# Mutating a minibinder against a ribonuclease P protein

The target is the ribonuclease P protein component from Gemella.

Target sequence: MKKEYRVKRSQDFDNIIRKKQSFANRQFVIYYQKNNLDHMRLGISVSKKLGKAFERNKIKRYIRETFKTRKELVKNYDIIVIARPGAKDMPFLEFGSSIDHVLKRSKLMKAKRS

Starting binder sequence: DEEEFRKKVKSAISFLNEGEPKQAIVMIEFIEAISDKDEDRLEDLVENGKPKEAIALLESLLQ

Structure prediction before any mutation:
């Protein structure tokens, strides 16, 4: 996922969390804030409690891959995805449906693509 | 990098000073450089209503 699609600066991360716009299912919590860009940006948080470094990196990779196919379908928001224990050992295909659930319930999908 | 680490720690402290413990925990979990032991202690302190002790631990990480 290209650098321009990532939330990396602490100030941006802080601002998004401060908005308190969030939604959760068993696998993920998302925090989100409308941005002034022409595309979405993704930040990812995976607690050390979810596993060893390689396990956490797998979860991060699956989240990034899920968003690669959705980045043009999502409204212009900065989104922080936080993995919960329910995401541990989840197959990649289930990441898609779980992430779609939180995105749709938060009304972050573009209407014209559907 | 060290500058981003310090900013994240200061942001977590700010959330605790503002009475926003859930947001503080989210920020703490975003800080990859914190040891598992320190992360667990911070979350325990915050969840048990001990934000001053959590702030002290966070400030010690800035040393």
């Amino acid at each position: 996922m290209k650098k321009e699609y990532r939330v990396k600066r602490s100030q941006d991360f802080d601002n998004i969390i401060r908005k308190k716009q969030s939604f959760a299912n068993r696998q993920f919590v998302i925090y989100y804030q409308k941005n002034n860009l022409d595309h979405m940006r993704l930040g990812i948080s995976v607690s050390k409690k979810l596993g060893k470094a390689f396990e956490r990196n797998k979860i991060k990779r699956y989240i990034r891959e899920t968003f690669k196919t959705r980045k043009e379908l999502v409204k212009n928001y900065d989104i922080i995805v936080i993995a919960r224990p329910g995401a541990k050992d989840m197959p990649f295909l289930e990441f898609g449906s779980s992430i779609d659930h939180v995105l749709k319930r938060s009304k972050l999908m573009k209407a014209k693509r559907s | 990098d060290e500058e981003e680490f310090r900013k994240k720690v200061k942001s977590a402290i700010s959330f605790l000073n503002e009475g926003e413990p859930k947001q503080a925990i989210v920020m703490i979990e975003f800080i990859e450089a914190i040891s598992d032991k320190d992360e667990d202690r911070l979350e325990d302190l915050v969840e048990n209503g001990k934000p001053k002790e959590a702030i002290a631990l966070l400030e010690s990480l800035l040393q």

All structures and binding effects here are model predictions, and experiments might show something different.

## 1. Phe30Asp

Problem: What does Phe30Asp, in the binder's second helix, do to the starting design?

Solution: The predicted effect is negative, so the start remains the working design. Neither version is placed reliably on the target, leaving no contacts to explain the result.

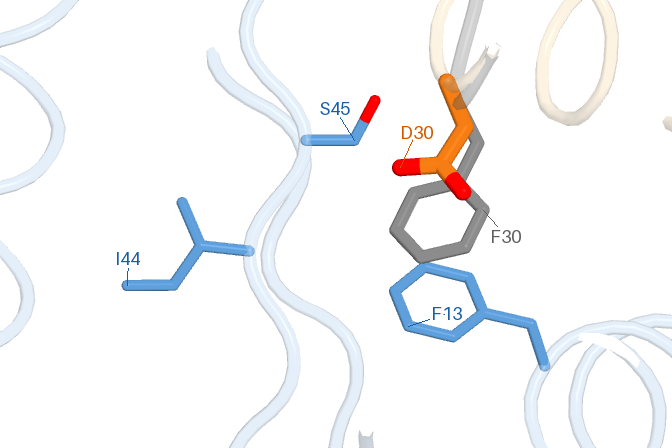
Phe30Asp, with the old side chain in gray, the new one in orange, and target Phe13, Ile44 and Ser45 in blue. Each close-up shows one of several predicted models, with close polar atoms joined by dashes; the text goes by what most predictions agree on, which may be fewer bonds.

## 2. Glu32Trp

Problem: How does Glu32Trp fare in a binder loop?

Solution: It is predicted to be damaging and is dropped. With a bulky ring replacing the acid, the binder still has no dependable placement, so the cause is unclear.

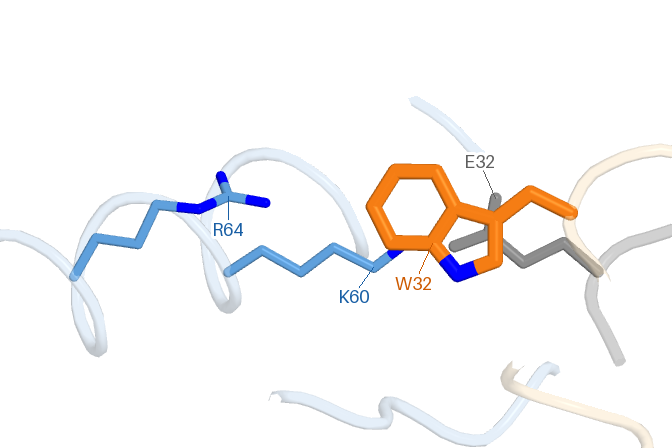
Glu32Trp with target Lys60 and Arg64.

## 3. Asp40Ala

Problem: What happens when Asp40Ala removes a charge from the binder's third helix?

Solution: The predicted effect is positive, and this candidate becomes the working design. The binder now takes a defined position, although Ala40 makes no lasting contact with the target. Any benefit is probably indirect.

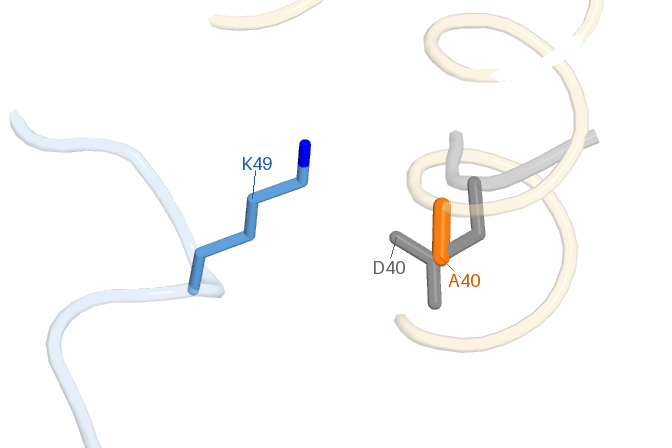
Asp40Ala with target Lys49.

## 4. Gln23Ser

Problem: What comes of shortening a second-helix side chain through Gln23Ser?

Solution: The mutation is predicted to be highly advantageous and is kept. Gln23 rests against target Ile17, whereas serine only grazes target Ile17 and Lys20. Binder Glu4 gains a backbone hydrogen bond to target Ser10, and binder Lys7 and Lys8 settle against target Ser10 and Phe13, respectively. Binder Glu32 loses its salt bridge to target Lys60. The smaller residue may let the first helix sit closer.

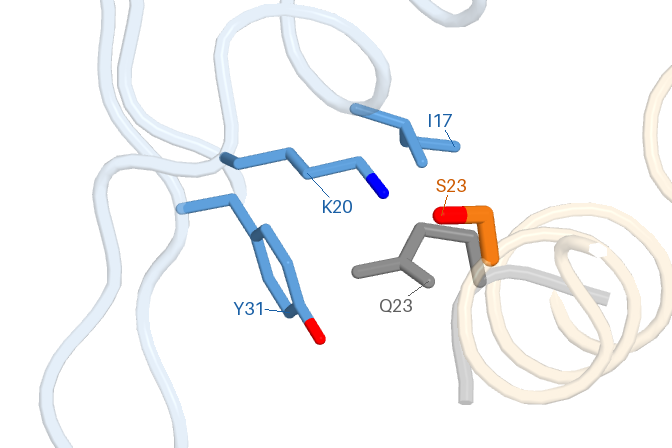
Gln23Ser with target Ile17, Lys20 and Tyr31.

## 5. Glu4Gln

Problem: How does the first helix respond to Glu4Gln, an amide for an acid?

Solution: The predicted effect is strongly negative, so Glu4 stays. It hydrogen-bonds to target Ser10, including that residue's backbone, while the candidate cannot be placed reliably. The charged carboxylate may accept hydrogen bonds better here.

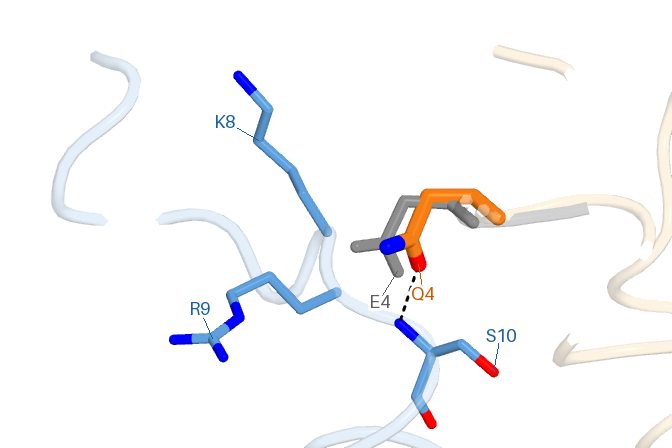
Glu4Gln with target Lys8, Arg9 and Ser10.

## 6. Lys22His

Problem: What follows from Lys22His in the second helix?

Solution: It is predicted to be very damaging and is discarded. The binder loses its defined position, yet Lys22 has no persistent target partner, so direct contacts do not explain this.

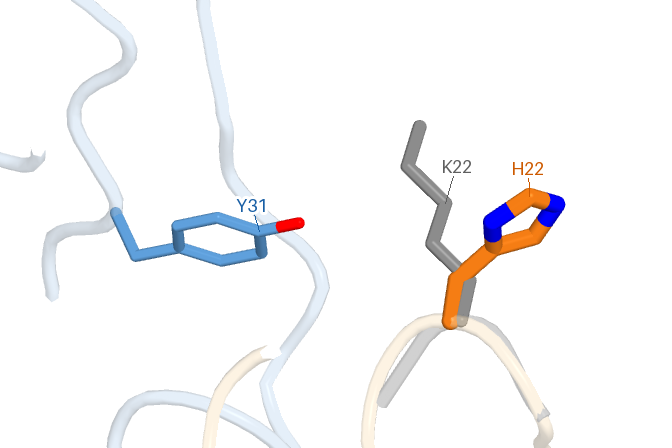
Lys22His, laid onto the earlier design's pose, with target Tyr31.

## 7. Lys8Gln

Problem: What does Lys8Gln do in the binder's first helix?

Solution: Its predicted effect is strongly negative, and lysine is retained. Binder Lys8 lies against target Ser10 and Phe13, but with glutamine no clear binding arrangement emerges. Lysine's long hydrocarbon stem may supply packing that the shorter amide cannot.

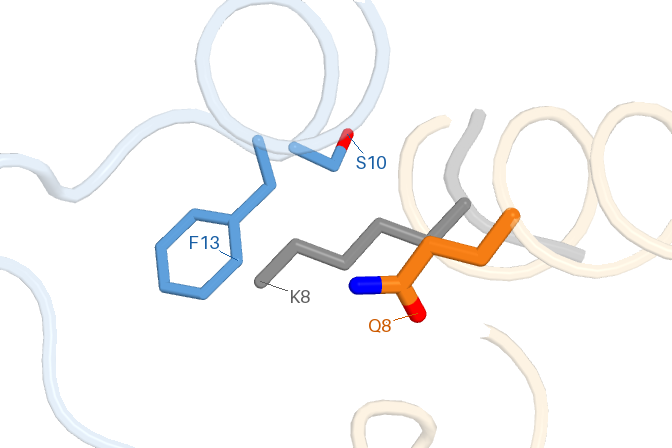
Lys8Gln with target Ser10 and Phe13.

## 8. Phe30Asp

Problem: How does Phe30Asp fare now that the working design carries Gln23Ser+Asp40Ala?

Solution: It is predicted to be severely damaging and is again dropped. Binder Phe30 nestles against target Phe13, Gly43, Ile44, Ser45, Ile80 and Ile82, a largely nonpolar patch spanning helix and strands. With aspartate, reliable placement disappears, plausibly because a small charged group fills this site poorly and is costly to bury.

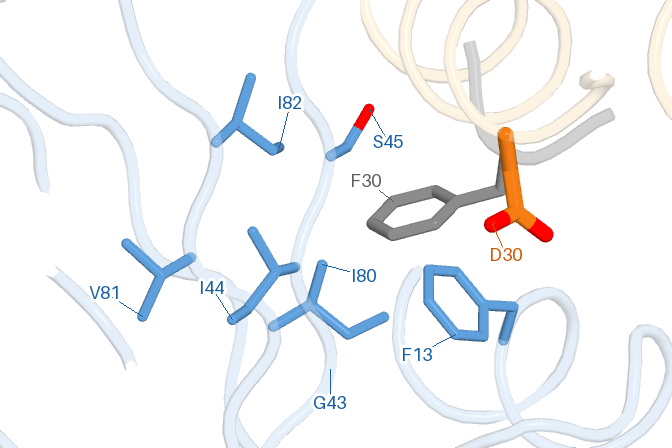
Phe30Asp with target Phe13, Gly43, Ile44, Ser45, Ile80, Val81 and Ile82.

## 9. Glu29Leu

Problem: What about Glu29Leu, one position earlier in the same helix?

Solution: The predicted effect is strongly positive, and the mutation joins the working design. Leucine keeps the backbone hydrogen bond to target Ser45 and adds packing against target Ser47 and Ile82, probably extending the nonpolar contact around binder Phe30.

Binder Glu43 also gains a hydrogen bond to target Ser47, and binder Asp44 a salt bridge to target Lys49. In exchange, binder Glu4 loses its backbone bond to target Ser10, binder Lys7 its packing there, and binder Ser14 its hydrogen bond to target Arg18.

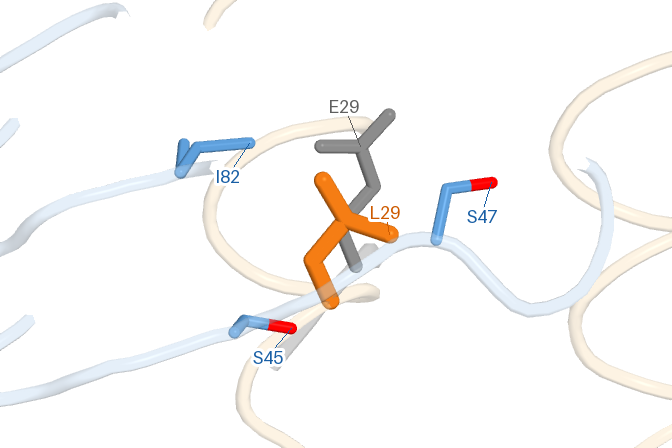
Glu29Leu with target Ser45, Ser47 and Ile82.

## 10. Lys8His

Problem: What results when Lys8His puts a ring in the binder's first helix?

Solution: This candidate is predicted to be very damaging and is set aside. Histidine still meets target Ser10 but loses target Phe13, while binder Phe15 gains contact with target Asp14. As with glutamine, lysine's reach or charge seems to be missed.

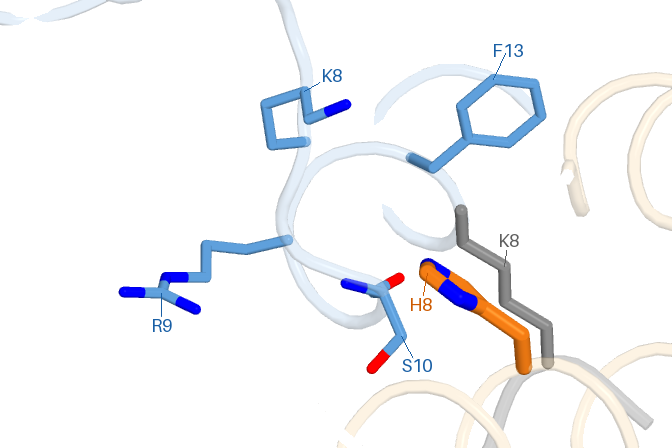
Binder Lys8His with target Lys8, Arg9, Ser10 and Phe13.

## 11. Glu18Tyr

Problem: How does Glu18Tyr, further along the first helix, compare?

Solution: The predicted effect is negative, so glutamate stays. Binder Glu18 forms a salt bridge with target Arg18, whereas tyrosine finds no consistent partner. Losing the charge pair is the likely cost.

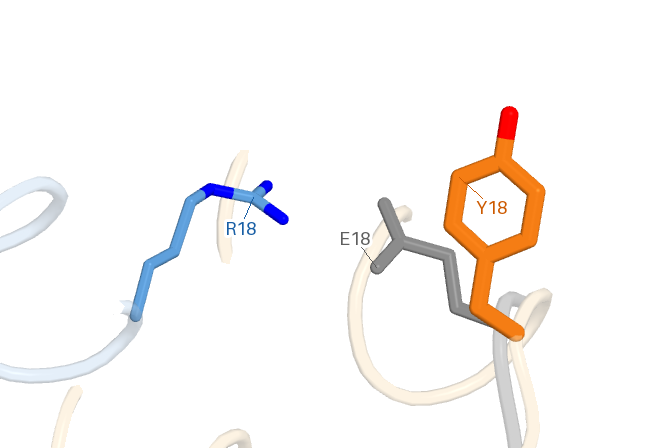
Glu18Tyr with target Arg18.

## 12. Phe30Thr

Problem: What does Phe30Thr do with a small, uncharged side chain?

Solution: It is predicted to be damaging and is not kept. Of phenylalanine's partners, threonine retains only target Phe13, and binder Leu29 loses target Ile82. Binder Phe15 gains packing against target Asp14 and binder Glu43 a salt bridge to target Lys49, apparently too little to compensate.

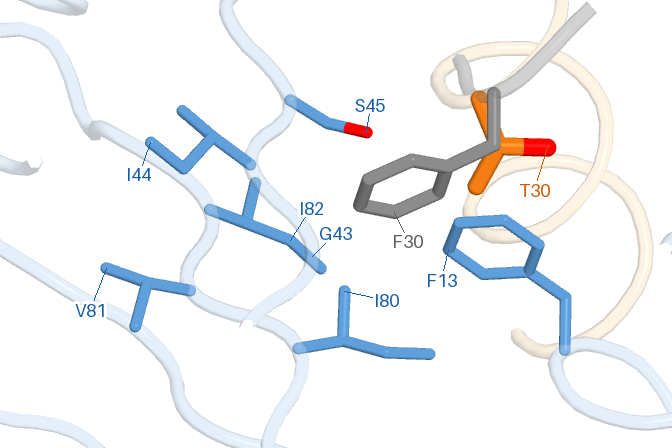
Phe30Thr with target Phe13, Gly43, Ile44, Ser45, Ile80, Val81 and Ile82.

## 13. Glu43Leu

Problem: How does the third helix take Glu43Leu?

Solution: It is predicted to be tolerated, with no clear change, and the working design keeps Glu43. Glutamate hydrogen-bonds to target Ser47 and leans on target Lys49; leucine merely brushes both. Binder Asp44 and Glu47 lose their salt bridges to target Lys49, while binder Phe15 gains contact with target Asp14. These polar contacts may contribute little overall.

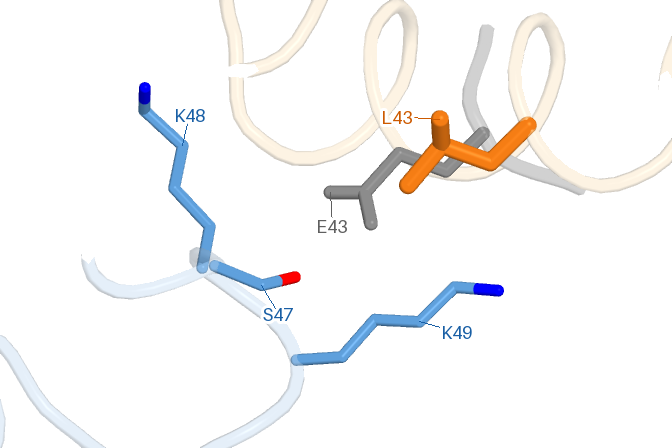
Glu43Leu with target Ser47, Lys48 and Lys49.

## 14. Phe30His

Problem: What happens when Phe30His exchanges one ring for another?

Solution: A strongly negative effect is predicted, so Phe30 remains. Histidine keeps phenylalanine's partners except target Ile82, and hydrogen-bonds to target Ser45. Binder Leu29 trades its backbone bond to that serine for packing and also loses target Ile82. Binder Ser14 and Phe15 gain contacts with target Arg18 and Asp14, respectively. A polar ring seems to suit the patch poorly, even while covering much of it.

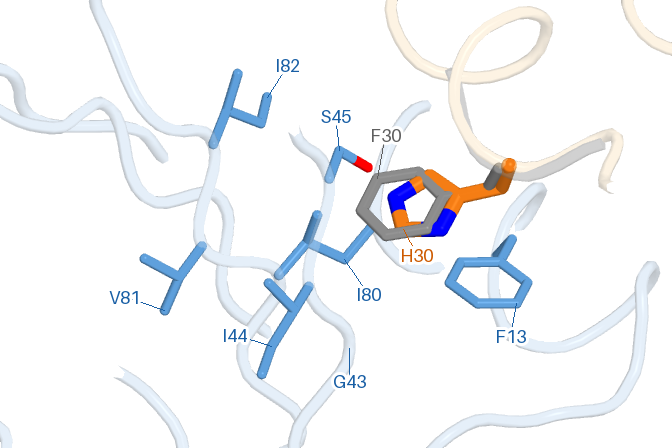
Phe30His with target Phe13, Gly43, Ile44, Ser45, Ile80, Val81 and Ile82.

## 15. Ser14Trp

Problem: What does added bulk from Ser14Trp do in the first helix?

Solution: The mutation is predicted to be highly damaging and is left out. Serine hardly reaches target Arg18, while tryptophan presses against it, and binder Glu18 loses its salt bridge to that arginine. The large ring may displace the charge pair.

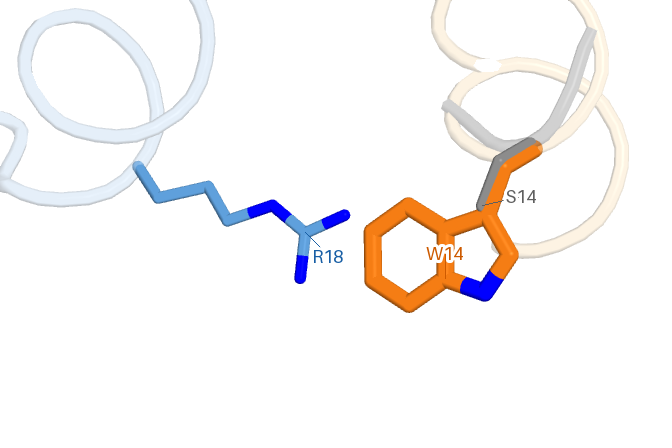
Ser14Trp with target Arg18.

## 16. Phe30Val

Problem: How does Phe30Val, a nonpolar replacement, fare?

Solution: The predicted effect is negative, leaving the working design unchanged. Like threonine, valine reaches only target Phe13; binder Leu29 loses target Ile82, and binder Phe15 gains target Asp14. The site appears to need size as well as nonpolar character.

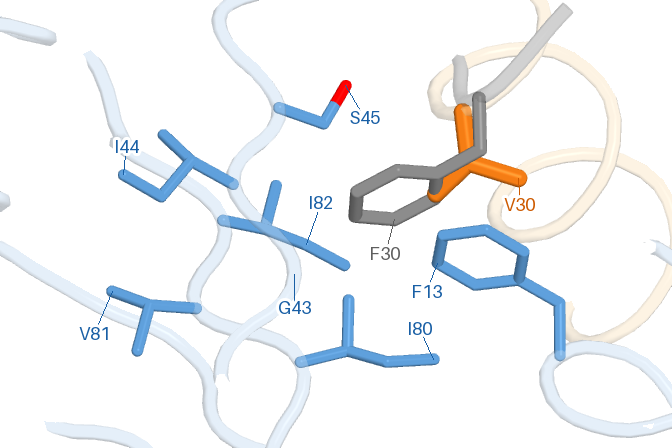
Phe30Val with target Phe13, Gly43, Ile44, Ser45, Ile80, Val81 and Ile82.

## 17. Phe30Arg

Problem: What does a long, basic side chain bring in Phe30Arg?

Solution: It is predicted to be severely damaging and is not adopted. Phenylalanine's broad packing gives way to an uncertain placement. Together with aspartate, this suggests that the patch disfavors either charge.

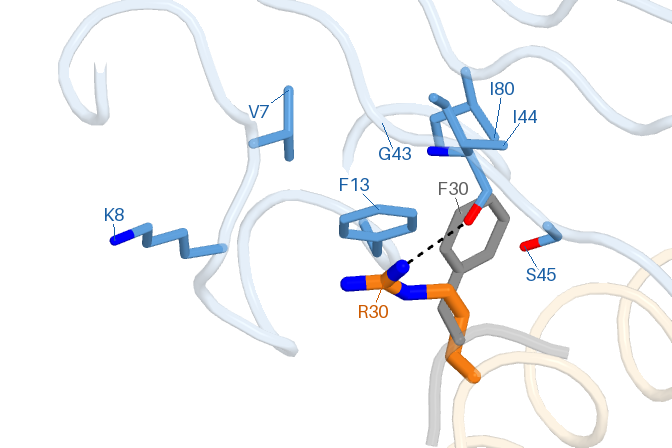
Phe30Arg with target Val7, Lys8, Phe13, Gly43, Ile44, Ser45 and Ile80.

## What this target wants from a binder

The best design carries Gln23Ser+Glu29Leu+Asp40Ala, with a confidently modelled interface and a strongly positive predicted effect relative to the start.

Final binder sequence: DEEEFRKKVKSAISFLNEGEPKSAIVMILFIEAISDKDEARLEDLVENGKPKEAIALLESLLQ

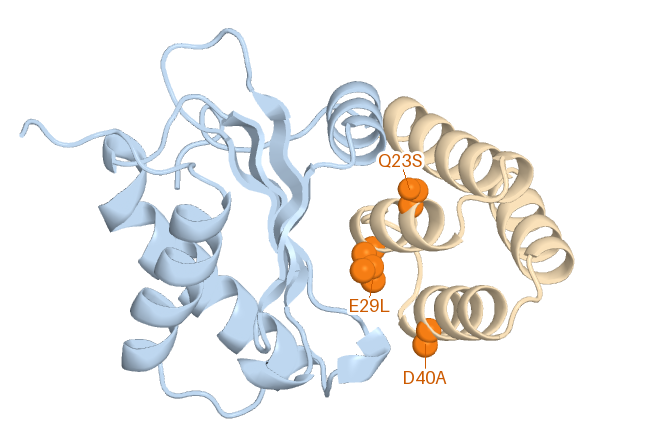
The final complex, with the target in pale blue, the binder in pale orange and side chains that differ from the start as orange spheres.

The predictions favor a nonpolar center on the binder's second helix. Phe30 covers the patch around target Phe13, Ile44, Ile80 and Ile82, Leu29 extends that contact, and binder Val26 and Met27 meet target Ile17. Small residues are preferred at binder positions 23 and 40, despite little direct contact.

Around this center, they favor an acid at binder position 4 for target Ser10, lysine at 8 for target Phe13, and an acid at 18 for target Arg18. Third-helix acids pair with target Lys48, Lys49 and Arg56, though the Lys49 bridges appear dispensable.

On the binder, the predictions argue against smaller, polar or charged replacements for Phe30, tryptophan at 14, histidine at 22, shortening Lys8, and removing the charge from Glu4 or Glu18.